The target is an archaeal manganese transport regulator, possibly just one domain of the full protein. The site in question is a mostly helical surface that mixes hydrophobic and charged side chains, along with the first few residues of the chain.

Target sequence: MTTQTREDYLRALYILDEEKGMLKSSDVAAYLRVSKPSVSEMARHLAGEGLVKSAPYSKLAFTPKGKRIAAKLTSKHRIIELFLKRVLKRSDAFIHEEAHRLEHAFSDESVQRLRKMLGNPKTDPHGKPIPQ

We start from this 75-residue minibinder: HKELYKEIKRLEGFIEIVEDAIEDAKQRKAATEAKGKSEDNLEQVKALELGIYMLYLAKANFEKQIKENEEEIAQ

Here is the predicted structure of the unmutated complex.
């Protein structure tokens, strides 16, 4: 399993938790366009890392460590989206995919520098909060 | 013209930020290439190349804005 695939799952879990307040395997599968067995396999790996745990009724839950890591990945993604929109004037149609590719390119230090350049924004281009 | 000079100074600060990020990305690219050509390493190199390209575009945008402000001052 690639590092990028692992990070994609963690960010998807964060977004779904933020939007729905719960993590159903079916919602994760739909969001990432993968099979439910693939979600179950990834959830097992993340549980082995102490990032998620099983919850009642076939749901998942973040551990505190898992939520912190996923929030950091989500913050990085949303800062990069804002950089693409405001600095590079990229269209909304491409920002999400470009930020997805770029979130693996920028170090945490470089993302913090971009955050300061952007004026320490509180919301992304879509009005979603940027985790601190 | 004090506003224009302040804007040039701000843009120069942004260029420094972008240049630091470019150098960091170049160093990380070279380090990743030195690890060998695994699938993960090749994908990381591609991501770093895209990042470097986008940062150079931002730098060029700021440089263009500085030049425009300098031309306005000269009028």
């Amino acid at each position: 399993m690639t590092t990028q695939t692992r990070e994609d799952y963690l960010r998807a879990l964060y977004i779904l938790d933020e939007e729905k307040g719960m993590l159903k395997s079916s919602d994760v599968a739909a969001y990432l366009r993968v099979s439910k067995p693939s979600v179950s396999e990834m959830a097992r790996h993340l549980a082995g890392e102490g990032l998620v745990k099983s919850a009642p009724y076939s749901k998942l839950a973040f551990t505190p460590k898992g939520k912190r890591i996923a929030a950091k990945l989500t913050s990085k993604h949303r800062i990069i989206e804002l950089f693409l929109k405001r600095v590079l004037k990229r269209s909304d149609a491409f920002i999400h995919e470009e930020a997805h590719r770029l979130e693996h390119a920028f170090s945490d230090e470089s993302v913090q520098r971009l955050r300061k350049m952007l004026g320490n924004p509180k919301t992304d281009p879509h009005g979603k909060p940027i985790p601190q | 013209h004090k506003e224009l000079y302040k804007e040039i100074k701000r843009l120069e600060g942004f260029i420094e930020i972008v240049e630091d990020a470019i150098e960091d990305a170049k160093q990380r690219k070279a380090a990743t290439e030195a690890k060998g050509k695994s699938e993960d390493n090749l994908e990381q190199v591609k991501a770093l190349e895209l990042g470097i390209y986008m940062l150079y575009l931002a730098k060029a945008n700021f440089e263009k804005q500085i030049k425009e402000n300098e031309e306005e001052i000269a009028q």

Nothing here was measured: both structures and outcomes are computed predictions.

The binder lays two helices across the site. Each mutant is made from, and compared with, the best design so far, which we'll call the working design.

The first swap is A58W, in binder helix 2, where alanine rests against the target's Phe83. The mutant's predicted binding far outperforms the starting design's, and it becomes the working design. Tryptophan reaches the target's Phe83, Leu84, Leu88, Leu102 and Phe106, and covering that hydrophobic patch probably helps. The whole binder also shifts, gaining packing through its Phe14 and Ile17 while losing hydrogen bonds from its Asp24 and Gln44.

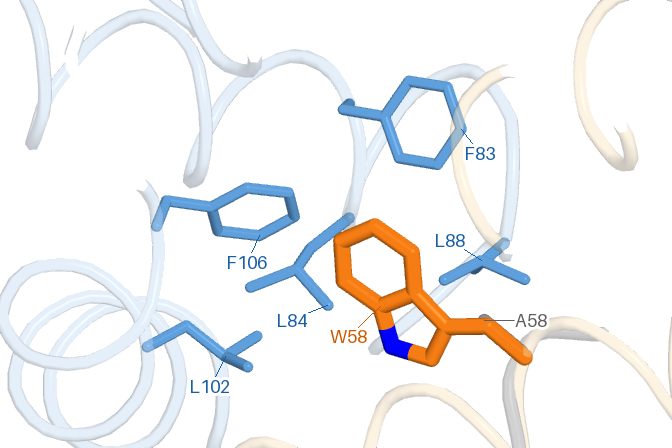
A58W with the old binder laid onto the new pose, showing the old side chain in gray, the new in orange, and target Phe83, Leu84, Leu88, Leu102 and Phe106 in blue. Dashes in these pictures mark polar contacts in a single prediction; the text follows the consensus of the predictions, so the two can differ.

I17L+G51I alters both helices. Ile17, in helix 1, sits against the target's Arg113, Leu114 and Met117, while Gly51 grazes its Leu102 and Ala105. The pair is predicted to be strongly affinity-reducing. No reliable binding pose emerges, perhaps because isoleucine needs room that glycine did not, though either swap could be responsible.

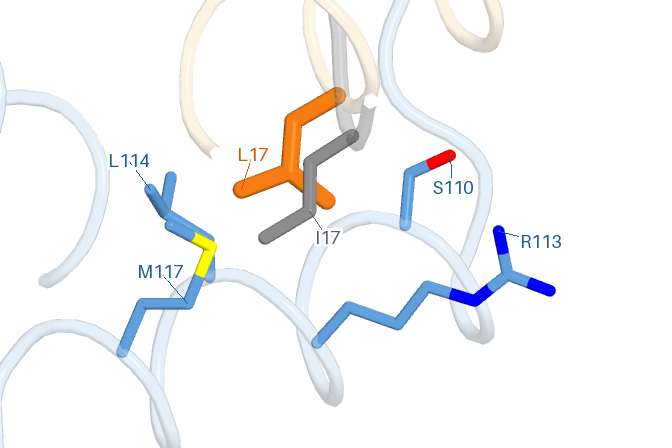
I17L beside target Arg113, Leu114 and Met117.

R28E+D40L replaces two hydrogen-bonding residues: Arg28 in helix 1 bonds to the backbone of target Ala105, and Asp40 in helix 2 to target Thr3. This is likely very detrimental to binding. The binder cannot be placed with confidence, plausibly because neither new side chain can reproduce those bonds.

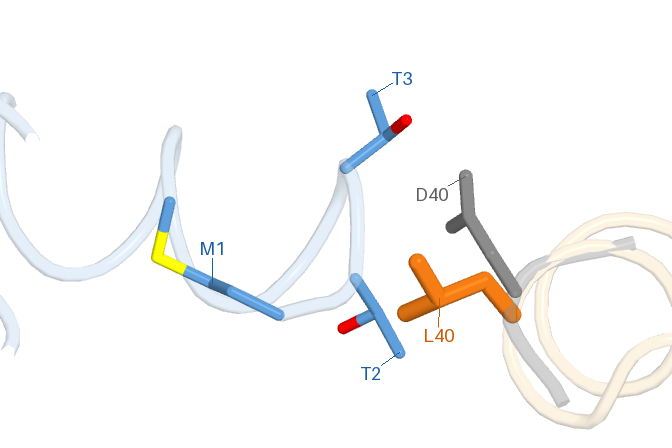
D40L overlaid on the earlier pose, near target Thr2 and Thr3.

In G13Q+F62L, Gly13 of helix 1 starts out just brushing target Met117, and Phe62 of helix 2 contacts target Phe83, Val87 and Leu88. The mutant is expected to bind more readily, and both swaps carry forward. Gln13 now lies against Met117, Leu62 keeps only Leu88, and the binder's Phe14, Leu55 and Trp58 gain hydrophobic contacts. The helices may be settling more snugly, but neither swap can claim the credit alone.

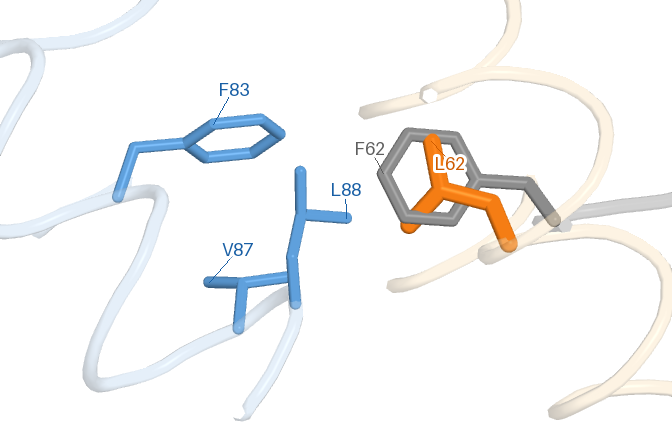
F62L beside target Phe83, Val87 and Leu88.

R28L+E43T changes Arg28, with its bond to target Ala105, and helix 2's Glu43, which hydrogen-bonds to target Thr2 and Gln4. Binding is likely much looser than the working design's. Leu28 makes no lasting contact and Thr43 only skims Thr2, suggesting that two polar anchors have been lost.

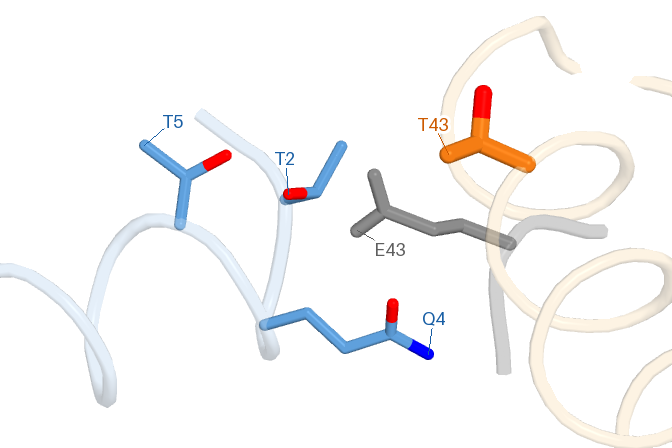
E43T near target Thr2, Gln4 and Thr5.

Next is F14E+D24N, in helix 1. Phe14 nestles among the target's Phe83, Val87, Leu114 and Met117, while Asp24 hardly reaches its Ser107. Predicted binding falls far short of the working design's, with no dependable pose. Putting a charge into an oily pocket is the likelier culprit.

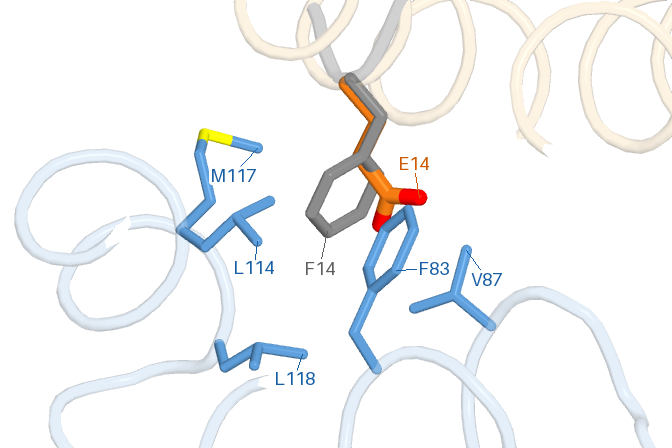
F14E overlaid on the earlier pose, among target Phe83, Val87, Leu114 and Met117.

I17W enlarges the residue facing target Arg113, Leu114 and Met117. The swap is computed to reduce affinity sharply. No convincing pose is found, so tryptophan may be awkward to accommodate here.

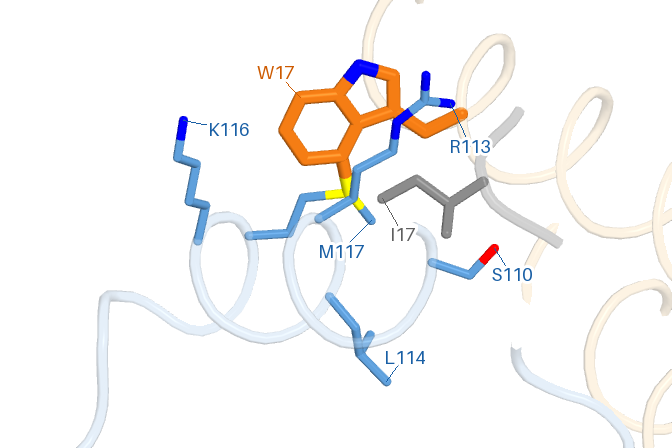
I17W beside target Ser110, Arg113, Leu114 and Met117.

D40E adds one carbon to the aspartate that touches target Thr2 and hydrogen-bonds to Thr3. It is likely detrimental to binding. Glu40 holds no steady contact, and the binder's Glu43 loses its bond to Thr2. Since the charge is unchanged, length seems to be what matters.

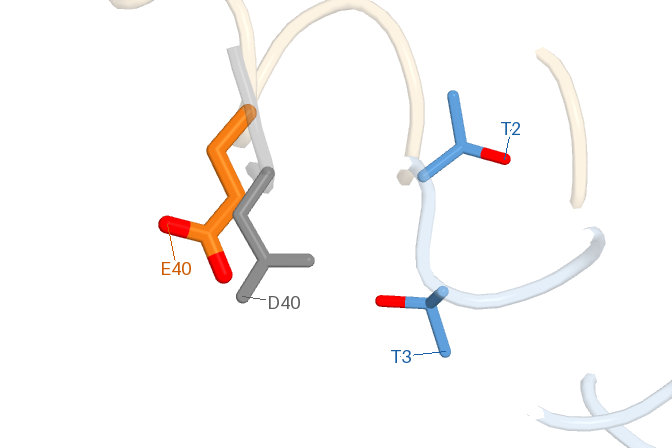
D40E near target Thr2 and Thr3.

I17D+R28E puts acids in place of Ile17, which leans on target Arg113, Leu114 and Met117, and Arg28, the partner of target Ala105. The mutant is expected to bind far less readily, and its pose is uncertain. Aspartate probably suits the hydrophobic neighbors poorly, and glutamate cannot donate a hydrogen bond to a backbone carbonyl.

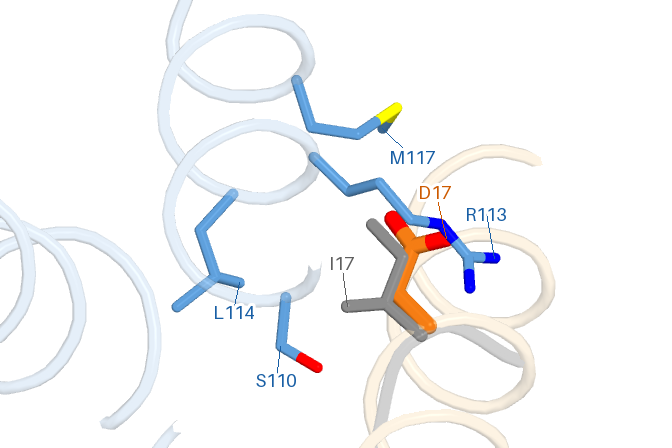
I17D overlaid on the earlier pose, by target Arg113, Leu114 and Met117.

E43L+N61H changes two helix 2 residues: Glu43, bonded to target Thr2 and Gln4, and Asn61, bonded to the backbone of target Leu88. This binder is likely far looser. Leu43 still touches Thr2 and His61 still touches Leu88, but their hydrogen bonds are gone, so contact alone appears insufficient.

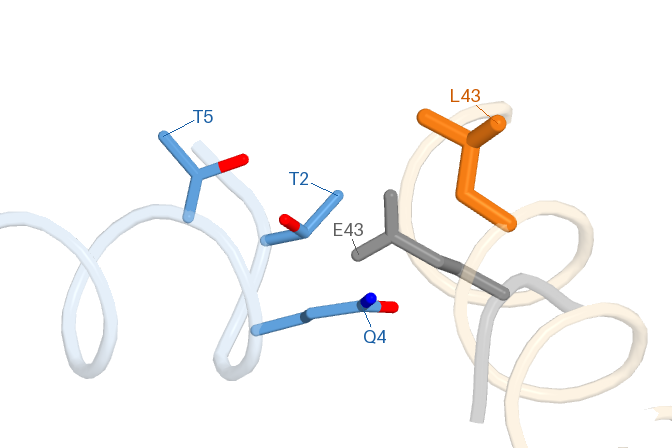
E43L near target Thr2, Gln4 and Thr5.

In D20T+R28V, the outgoing residues are helix 1's Asp20, which forms a salt bridge with target Arg113, and Arg28, bonded to target Ala105. Modelled binding underperforms the working design's. Thr20 keeps a hydrogen bond to Arg113, but Val28 finds no stable partner. Losing the charge pair, arginine's reach, or both could explain the drop.

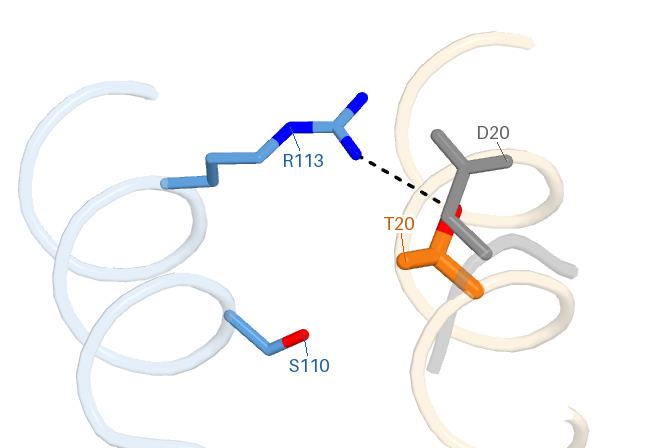
D20T beside target Ser110 and Arg113.

E16W+A21M adds bulk to helix 1, where Glu16 grazes target Arg113 and Ala21 sits against target Phe106. The prediction is a large loss of affinity, without a trustworthy pose. Methionine may not fit the space that alanine occupies.

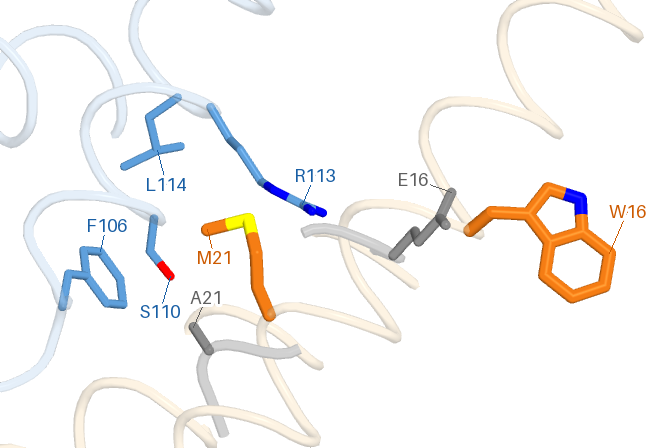
E16W+A21M near target Phe106, Ser110, Arg113 and Leu114.

D40S+Q44F replaces Asp40, which engages target Thr2 and Thr3, and nearby Gln44, in light contact with target Gln4. It is likely very harmful to binding. The pose is unresolved, though an aspartate-specific fit would agree with the other swaps at position 40.

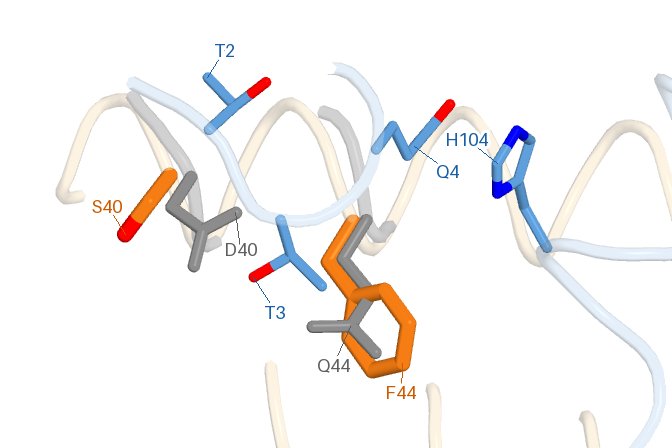
D40S+Q44F overlaid on the earlier pose, near target Thr2, Thr3, Gln4 and His104.

R10K+A21Q returns to helix 1, with Arg10 skimming target Val87 and Met117, and Ala21 against target Phe106. The mutant is predicted to bind much less readily and has no clear placement. Crowding at position 21 is again plausible, although neither mutant isolates it.

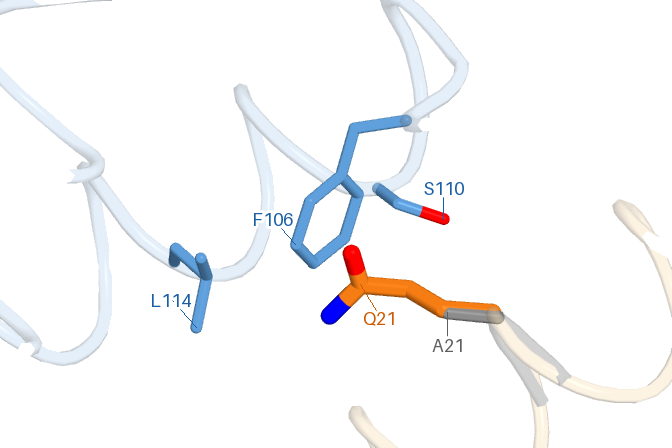
A21Q overlaid on the earlier pose, by target Phe106, Ser110 and Leu114.

I17W+E43V combines swaps at Ile17, beside target Arg113, Leu114 and Met117, and Glu43, bonded to target Thr2 and Gln4. Binding is likely looser than the working design's. Trp17 adds contacts with target Phe106 and Ser110, but Val43 makes no hydrogen bonds, and the binder's Gln13, Leu55 and Trp58 each lose some packing. Those losses may outweigh the gain. The contacts don't explain why this fares less badly than I17W alone.

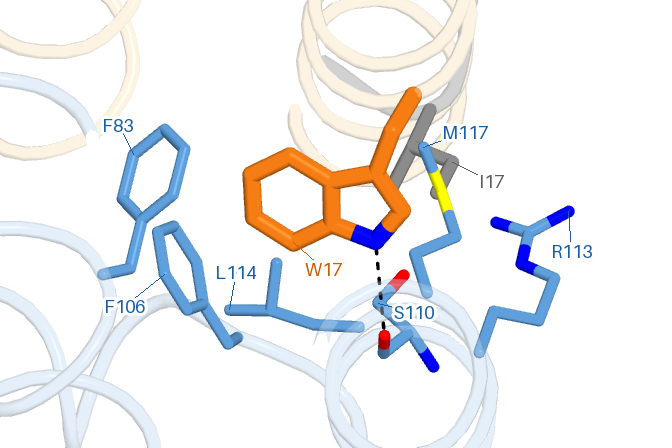
I17W among target Phe106, Ser110, Arg113, Leu114 and Met117.

F14N+N61A removes the ring lodged among target Phe83, Val87, Leu114 and Met117, along with the amide bonded to target Leu88. Computed binding trails the working design's badly, and no firm pose emerges. As with F14E, a polar residue is probably a poor match for that pocket, and the missing amide may add to the cost.

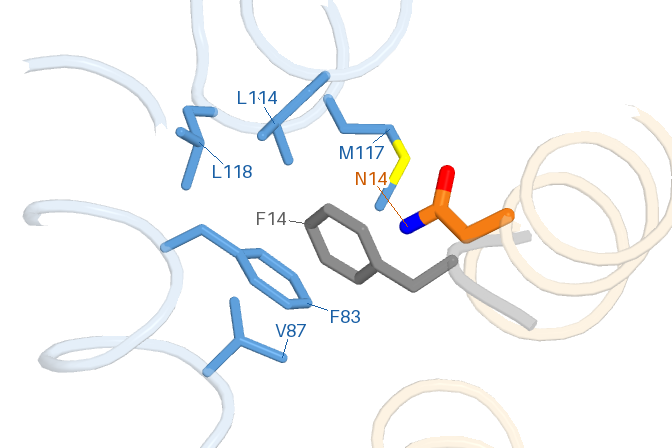
F14N among target Phe83, Val87, Leu114 and Met117.

E16L+E39F makes two glutamates hydrophobic. Glu16 only brushes target Arg113, while Glu39 rests on target Thr2. The pair is predicted to be strongly affinity-reducing. With no reliable pose, the contacts offer no explanation.

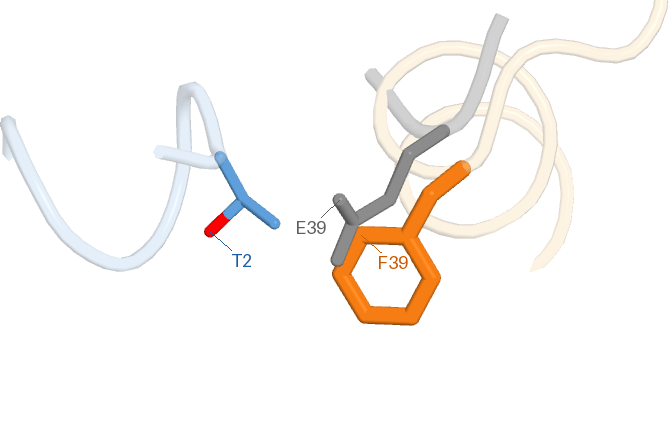
E39F beside target Thr2.

E16F changes only the glutamate at the edge of target Arg113. It is likely neutral for binding, and the working design stays as it is. Phe16 does settle against Arg113, to no evident benefit. This tolerance hints that A21M and E39F were the costlier halves of their pairs.

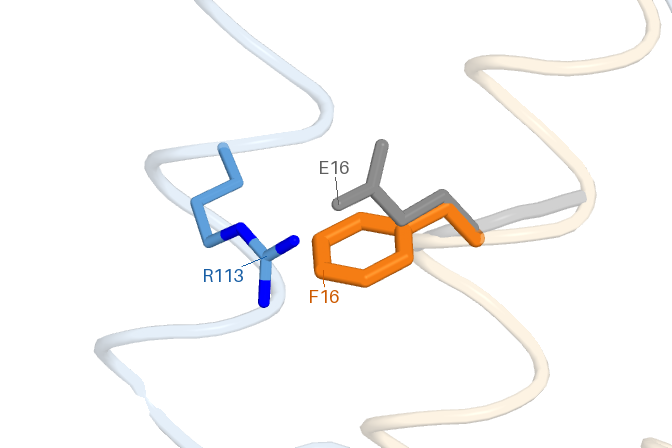
E16F beside target Arg113.

E23A+W58S shrinks Glu23 in helix 1, which has no regular target contact, and Trp58, which spans target Ile80, Phe83, Leu84, Leu88, Leu102 and Phe106. The mutant is expected to bind more readily, and both swaps are kept. Ser58 only grazes the patch. Elsewhere, binder Ala25 meets target Ala105, while binder Arg28 and Ala47 engage target His104. The binder's Ile17, Glu43 and Leu48 each give up some packing.

Why tryptophan can go after helping so much is not clear from the contacts. Its value may depend on neighbors that have since changed, such as position 62, or E23A may contribute by favoring a helix.

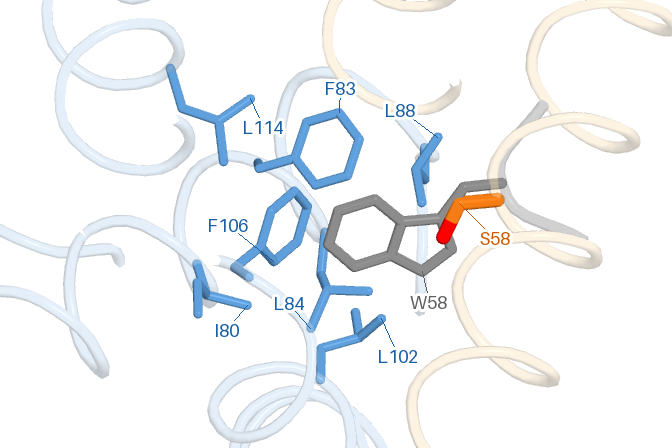
W58S among target Ile80, Phe83, Leu84, Leu88, Leu102 and Phe106.

That mutant is the best design overall. It carries G13Q+E23A+A58S+F62L relative to the start and is predicted to bind far better, with a confidently modelled interface.

Final sequence: HKELYKEIKRLEQFIEIVEDAIADAKQRKAATEAKGKSEDNLEQVKALELGIYMLYLSKANLEKQIKENEEEIAQ

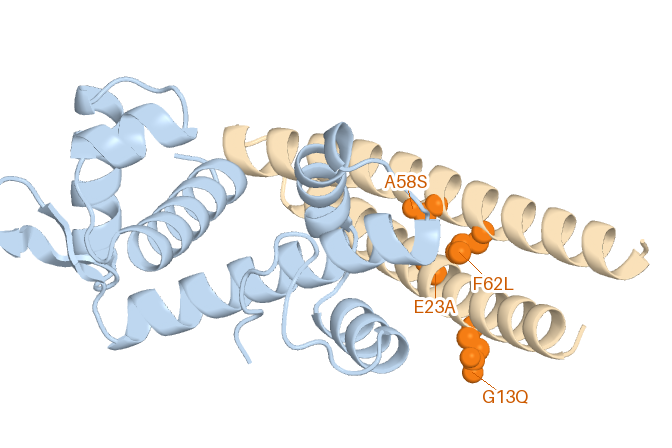
The final complex, with the target in pale blue, the binder in pale orange and side chains that differ from the start as orange spheres.

So what does this target want? On binder helix 1, the predictions favor a hydrophobic ring at position 14 for the pocket formed by target Phe83, Val87, Leu114 and Met117. They also favor isoleucine at 17 and, probably, a small residue at 21 against target Phe106. On helix 2, Met54 and Leu55 cover target Leu102, though neither was varied. Bulk at 58 helps in one setting, yet the best design has serine there, together with Gln13, Ala23 and Leu62.

Around that core, the predictions favor polar side chains of suitable reach: binder Asp20 for target Arg113, Arg28 for the target backbone at His104 and Ala105, Asp40 and Glu43 for target Thr3 and Thr2, and Asn61 for the target backbone at Leu88. Much of this evidence comes from paired swaps, so individual roles remain inferences. The changes to avoid appear to be polar residues at 14 or 17, extra bulk at 17, 21 or 51, a longer acid at 40, and hydrophobic replacements for the hydrogen-bonding anchors.